# Side-chain substitutions in a minibinder against an Atribacterota metallopeptidase

The target was a metallopeptidase family protein from Atribacterota.

Target sequence, possibly a single domain: MERDEIMGMVRDILDQLPDHIRENIKNLEFVIEDRPNFEIKRRFRGAMLLGLYQGVPLPKRGPGYTFVLPDRISLFYENLLKVVRDDGEWPRVLKDVILHEIGHYFGFNEMEIRKLMDEMIPETDKGMD

Starting minibinder, 81 residues: STELIIIMIEIYARVKTHPKAFRIFQKLKKQVVYLVSGNWSKKKKLEIYRKIFKYARQVSKEVPGNKGLEILIKKYGRLIQ

This is the structural model for those sequences.
Amino acid sequence: MERDEIMGMVRDILDQLPDHIRENIKNLEFVIEDRPNFEIKRRFRGAMLLGLYQGVPLPKRGPGYTFVLPDRISLFYENLLKVVRDDGEWPRVLKDVILHEIGHYFGFNEMEIRKLMDEMIPETDKGMD
Amino acid sequence: STELIIIMIEIYARVKTHPKAFRIFQKLKKQVVYLVSGNWSKKKKLEIYRKIFKYARQVSKEVPGNKGLEILIKKYGRLIQ
Repeated sequence: MERDEIMGMVRDILDQLPDHIRENIKNLEFVIEDRPNFEIKRRFRGAMLLGLYQGVPLPKRGPGYTFVLPDRISLFYENLLKVVRDDGEWPRVLKDVILHEIGHYFGFNEMEIRKLMDEMIPETDKGMD
Repeated sequence: STELIIIMIEIYARVKTHPKAFRIFQKLKKQVVYLVSGNWSKKKKLEIYRKIFKYARQVSKEVPGNKGLEILIKKYGRLIQ
């Protein structure tokens, strides 16, 4: 899977998000990087990072948070290639990574993100479906 | 189907600038996360469902028209019947 194809999938995933979410993330920059830099590798003790949100989450921004560069969600290309064994899995893996990091941007902690991402709610019928 | 995290983020995005709604939303979020984090008895689930329904309705009064809140109200309103 080439980088341009991955970025195309990222754009498709973002375009499918609800309007209120899209409005709030328009200042986020999504970038593909080859690998985490040394400081990131050291901070996360060499964990295999598929993505990383870097910035000040929305709940922690004060009134003086103006005229700064966009916060960034990095996708780590080499680690994604190691995890995705079948090209058919790319949309699912990318969506999971993007939603996880967007969760951090919105100020959800790691446990909340994991628990909330495991649950689905039916759009039309009984909530037991 | 809609992922629960998307629903919760959508509600957050609507309430983040509304102090009263935001305080109630924090209670709502706590109950939703509590529900999905444990394996509760039917009685305990029903108690949690009632709190989710109550708080979701309270937030919806402050910020009408949010689709995420409508989904939660519909689901948990049916579960407590």

All structures and binding effects described here came from computation, and none was measured.

## 1. R78→K

The first mutant exchanged one positive side chain for another in binder helix 4, where R78 had no stable contact with the target. Predicted affinity was essentially unchanged. Lysine found no lasting partner either, which probably explained the indifference, and the starting design remained the incumbent.

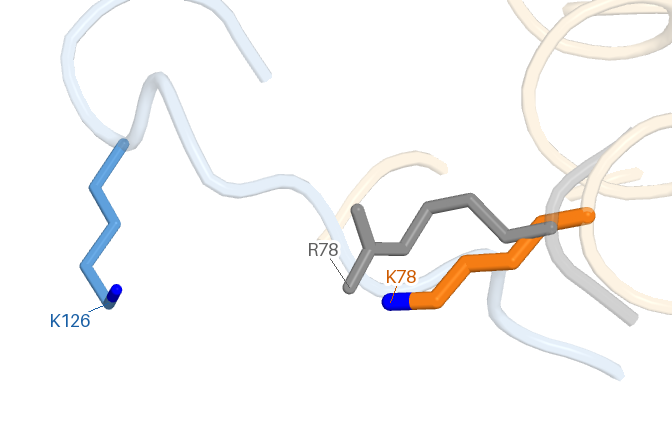
R78→K near target K126, with the old side chain in gray, the new one in orange and target residues in blue. These views use one predicted model apiece and draw its polar contacts as dashes; some don't hold up in repeat predictions, and the text doesn't count them.

## 2. S37→W

S37, a small residue in binder helix 2, rested against target K115. With tryptophan in its place, the mutant underperformed badly in silico and was set aside. The complex could not be modelled with confidence, so no contacts were available to explain the loss, although the large ring may have been hard to accommodate.

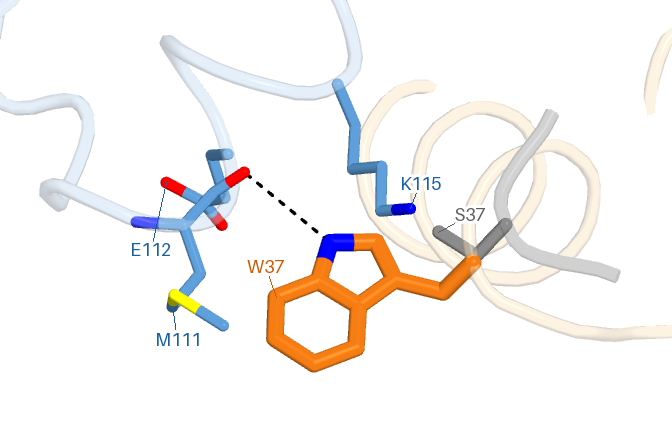
S37→W with target M111, E112 and K115.

## 3. E3→M + K75→S

In the binder's opening loop, E3 formed a salt bridge with target K95 and touched M120, while K75 in helix 4 lay against target I121. Replacing both left the score about level, and neither substitution was kept.

M3 gave up the salt bridge for nonpolar contact with target L99, M117 and M120. S75 only grazed the target, but binder Y76 and L79 reached target P122, and binder R78 reached target T124. Gains and losses may have cancelled.

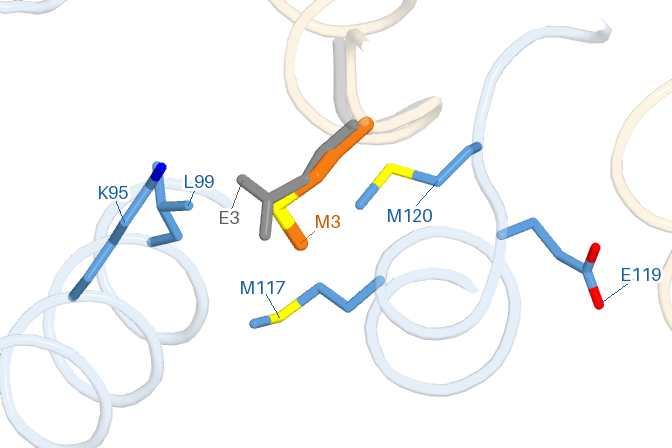
E3→M among target K95, L99, M117 and M120.

## 4. R78→D

This substitution reversed the charge of binder R78, which lacked a steady partner across the interface. It was expected neither to enhance nor to reduce affinity, and the incumbent stayed. Aspartate was just as unengaged, suggesting that charge mattered little at this spot on helix 4.

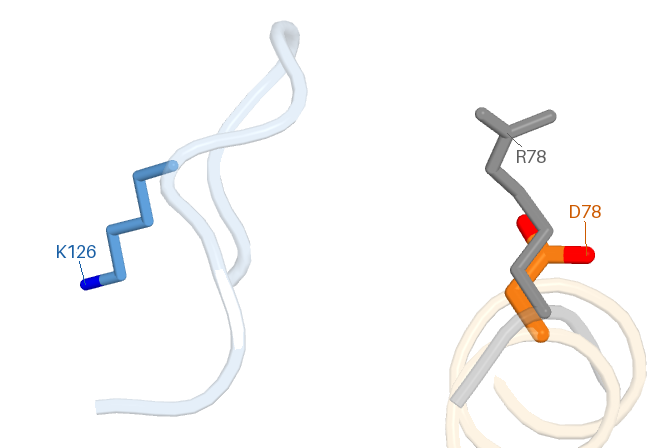
R78→D near target K126.

## 5. K75→H

Binder K75, the helix 4 residue lying against target I121, became histidine. The mutant outperformed the starting design in silico and became the incumbent.

H75 kept the contact with target I121 and added P122. A compact ring can offer a flat face to isoleucine and proline, and it may have suited this nonpolar stretch of target loop better than a flexible lysine did.

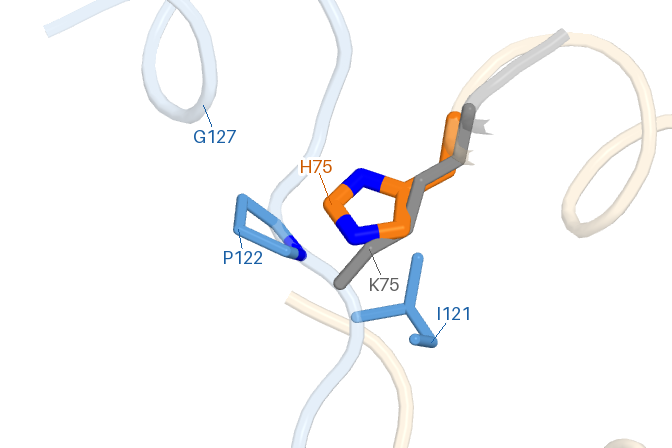
K75→H with target I121, P122 and G127.

## 6. R14→Q + K74→R

R14 in binder helix 1 had no persistent target contact, whereas K74 in helix 4 touched target T124. Predicted affinity was higher with both replaced, and the pair joined H75 in the incumbent.

Q14 settled against target H20, and nearby binder E10 gained contact with target I21. R74 merely brushed target E123 and T124. The contacts pointed to a closer fit along helix 1, but neither substitution was tested alone, so the credit could not be divided.

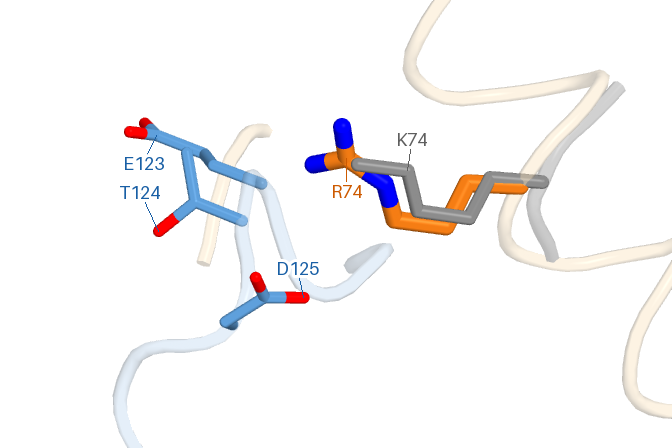
K74→R beside target E123, T124 and D125.

## 7. L4→F + I6→W

Two aliphatic residues in binder helix 1 became aromatic. L4 had touched target L116, E119 and I121, with a backbone hydrogen bond to E119, and I6 had met target P18 and L99. The mutant was far inferior by the score and was dropped.

F4 kept leucine's partners and added a backbone bond to target L116. W6 retained target L99 but traded P18 for L17 and I21. Despite some gains elsewhere, the binder lost the E3 salt bridge to target K95, the T2 hydrogen bond to target E123 and the E10 contact with target I21. The combined bulk plausibly shifted the start of the helix.

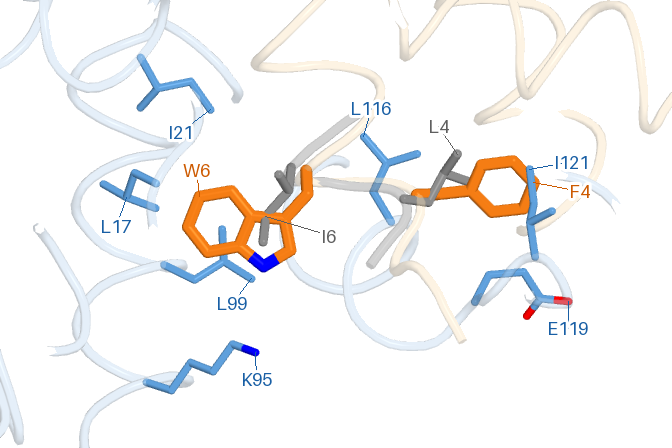
L4→F + I6→W amid target L17, I21, L99, L116, E119 and I121.

## 8. I5→Y

Tyrosine replaced I5 of binder helix 1, which sat against target L116 and M117 and shared a backbone hydrogen bond with L116. The change was predicted to impair binding severely, so isoleucine stayed.

Y5 extended to target L99, G103 and I113, hydrogen bonding to the backbone of the first two. Those added contacts did not explain the loss. One possibility was that a rigid ring with a polar tip cost too much to bury between these target helices.

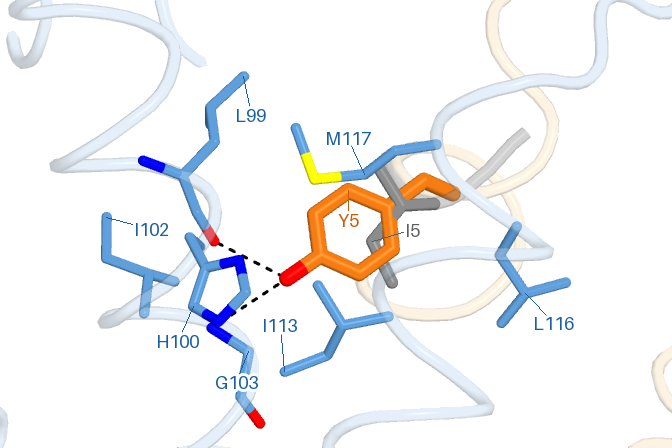
I5→Y with target L99, G103, I113, L116 and M117.

## 9. I5→L + H75→K

Binder I5, next to target L116 and M117, became its isomer leucine, while binder H75, on target I121 and P122, reverted to lysine. The mutant performed about as well as the incumbent in silico and was not adopted.

L5 added target L99 but lost the backbone bond to L116. K75 kept both of histidine's partners and hydrogen bonded to the backbone of target P122. Meanwhile, binder T2 traded its hydrogen bonds for contact with target D96 and L99, and binder E3 lost its salt bridge. These shifts may have balanced, and histidine appeared dispensable in this setting.

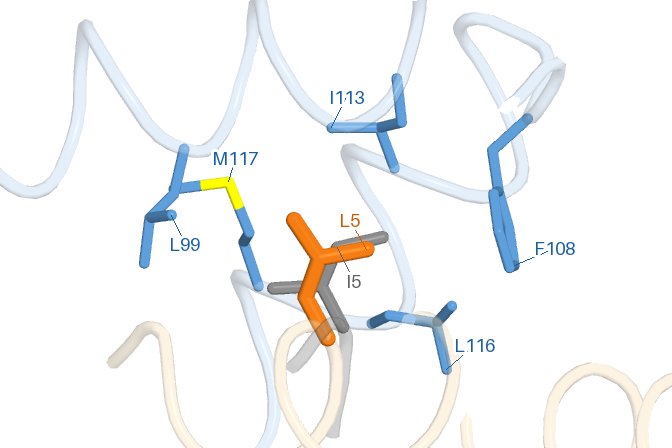
I5→L among target L99, F108, I113, L116 and M117.

## 10. R74→Y

In binder helix 4, R74 made only glancing contact with target E123 and T124. Tyrosine there brought no appreciable change in predicted affinity, and arginine was retained. Y74 rested more fully on target T124, but leaning on one small loop residue was apparently worth little.

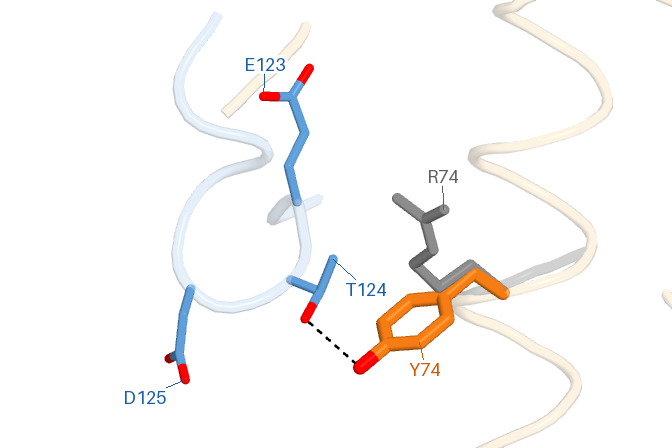
R74→Y beside target E123, T124 and D125.

## 11. I71→N

I71 in binder helix 4 lay against target I121 and E123 until polar asparagine took its place. By the score, the mutant was neither superior nor inferior, leaving the incumbent in place.

N71 only skimmed those residues. However, binder Y76 met target I121, binder R74 met target T124, and binder Q14 hydrogen bonded to target H20, perhaps making up for the missing isoleucine.

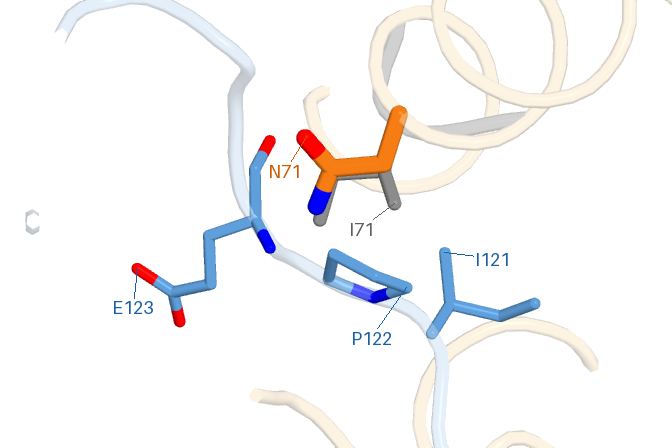
I71→N with target I121, P122 and E123.

## 12. M8→V + S37→W

This mutant shortened M8 in binder helix 1, which touched target F108 and L116, and enlarged S37 in helix 2, which touched target K115. The pair was expected to reduce affinity and was discarded.

V8 kept both partners and W37 lay against target M111 and K115, but binder Y12 lost target P59. Valine is shorter than methionine and less comfortable in a helix, which may have contributed. Since S37→W had already underperformed alone, though, the loss could not be pinned on valine.

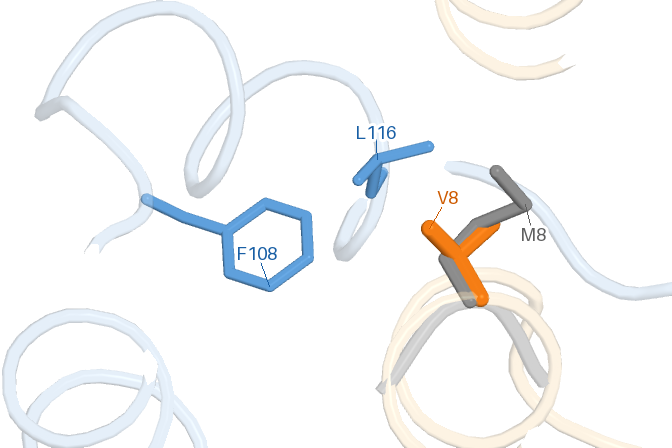
M8→V with target F108 and L116.

## 13. V36→S + R74→Y

V36 in binder helix 2 contacted target K115 and E119, and R74 in helix 4 lightly brushed target E123 and T124. Substituting both was predicted to leave binding much as it was, so neither change went forward.

S36 kept only target K115, which binder S37 no longer reached. Y74 again rested on target T124, and binder K16 gained target L58. Unless those gains masked a cost, this end of helix 2 probably contributed little.

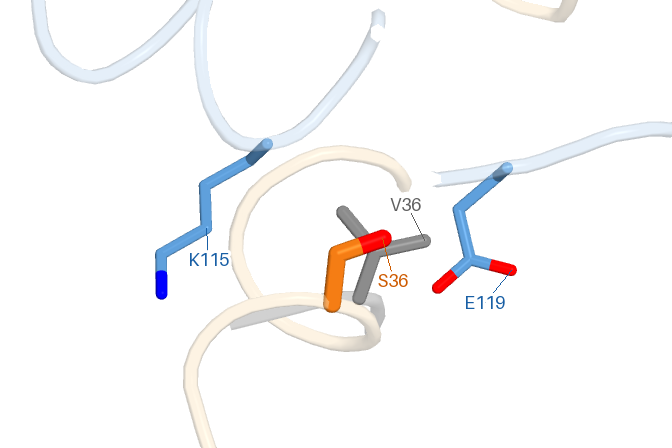
V36→S beside target K115 and E119.

## 14. Y12→M

Methionine replaced Y12 of binder helix 1, whose ring lay against target P59 and F106. The substitution was predicted to improve binding and was carried into the incumbent.

M12 held both partners and also reached target F108. Its neighbours gained too: binder I9 met target I102 and G103, and binder A13 met target F106. A slimmer, flexible nonpolar chain probably let the helix settle closer to this aromatic patch.

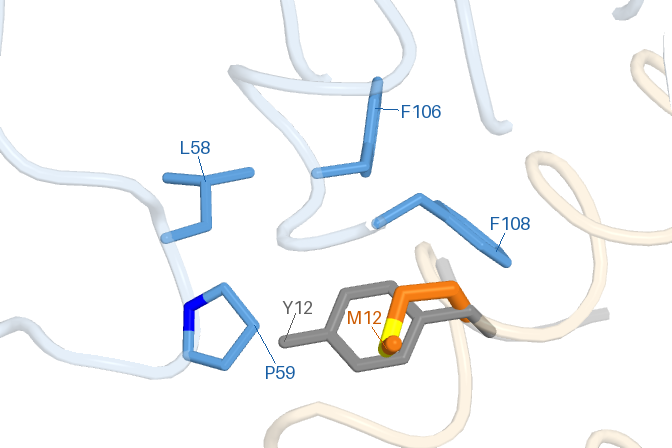
Y12→M among target L58, P59, F106 and F108.

## 15. I6→W

Binder I6, in contact with target P18 and L99, became tryptophan, this time with no accompanying substitution. Predicted affinity was lower, and the incumbent kept isoleucine.

W6 again touched target L17, I21 and L99. Farther along helix 1, binder I9 lost target I102 and G103, and binder A13 lost target H20. The ring seemed to act as a wedge, making its own contacts at its neighbours' expense, which also fitted the result for L4→F + I6→W.

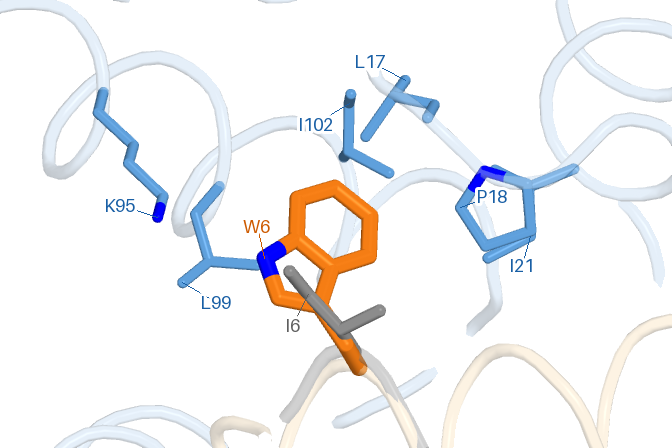
I6→W with target L17, P18, I21, L99 and I102.

## 16. I5→L

Leucine alone replaced binder I5, which sat against target L116 and M117. The mutant roughly matched the incumbent in silico and did not displace it.

L5 kept those partners and added target L99 and I113, while binder R74 lost a hydrogen bond to the backbone of target E123. Set beside the tyrosine result, this suggested that a moderate size and nonpolar character mattered more here than the exact branching.

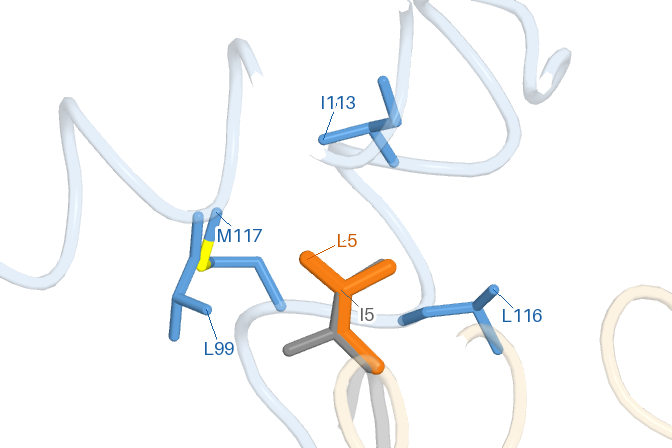
I5→L with target L99, I113, L116 and M117.

## What this target wanted from a binder

The best design overall was mutant 14, carrying Y12→M + R14→Q + K74→R + K75→H. It was far superior to the starting design by the score, and its interface was modelled with confidence.

Its sequence: STELIIIMIEIMAQVKTHPKAFRIFQKLKKQVVYLVSGNWSKKKKLEIYRKIFKYARQVSKEVPGNKGLEILIRHYGRLIQ

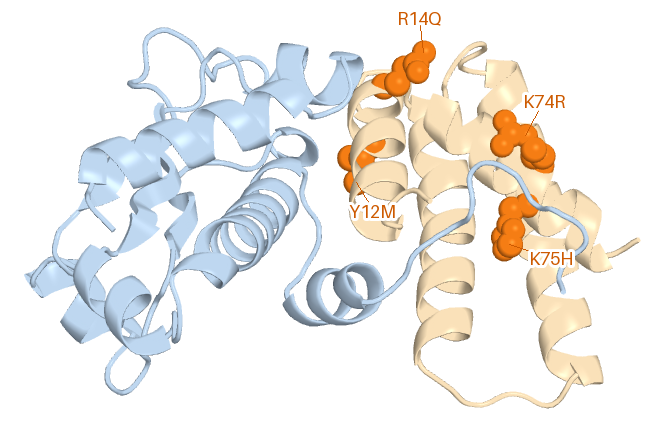
The whole final complex, with the target in pale blue, the binder in pale orange and the side chains that differ from the start as orange spheres.

The predictions favored an interface carried by medium-sized nonpolar side chains on binder helix 1. Binder L4, I5, I7 and M8 covered target L116, M117 and I121, binder I6 met target P18 and L99, and binder I9 and M12 sat on target F106 and F108. Isoleucine or leucine served at position 5, and methionine was preferred to tyrosine at position 12.

Polar residues bordered this core. Binder E3 and K29 formed salt bridges with target K95 and E112, respectively, and binder K16 hydrogen bonded to target N24. Binder Q14, beside target H20, was favored together with R74. On binder helix 4, histidine at 75 suited target I121 and P122, though its advantage seemed to depend on context, while positions 71, 74 and 78 tolerated quite different side chains.

Above all, the predictions argued against large aromatic residues at binder positions 5, 6 and 37. Such rings could touch more of the target and still lower predicted affinity, so the favored side chains were those that appeared to fill their space without disturbing their neighbours.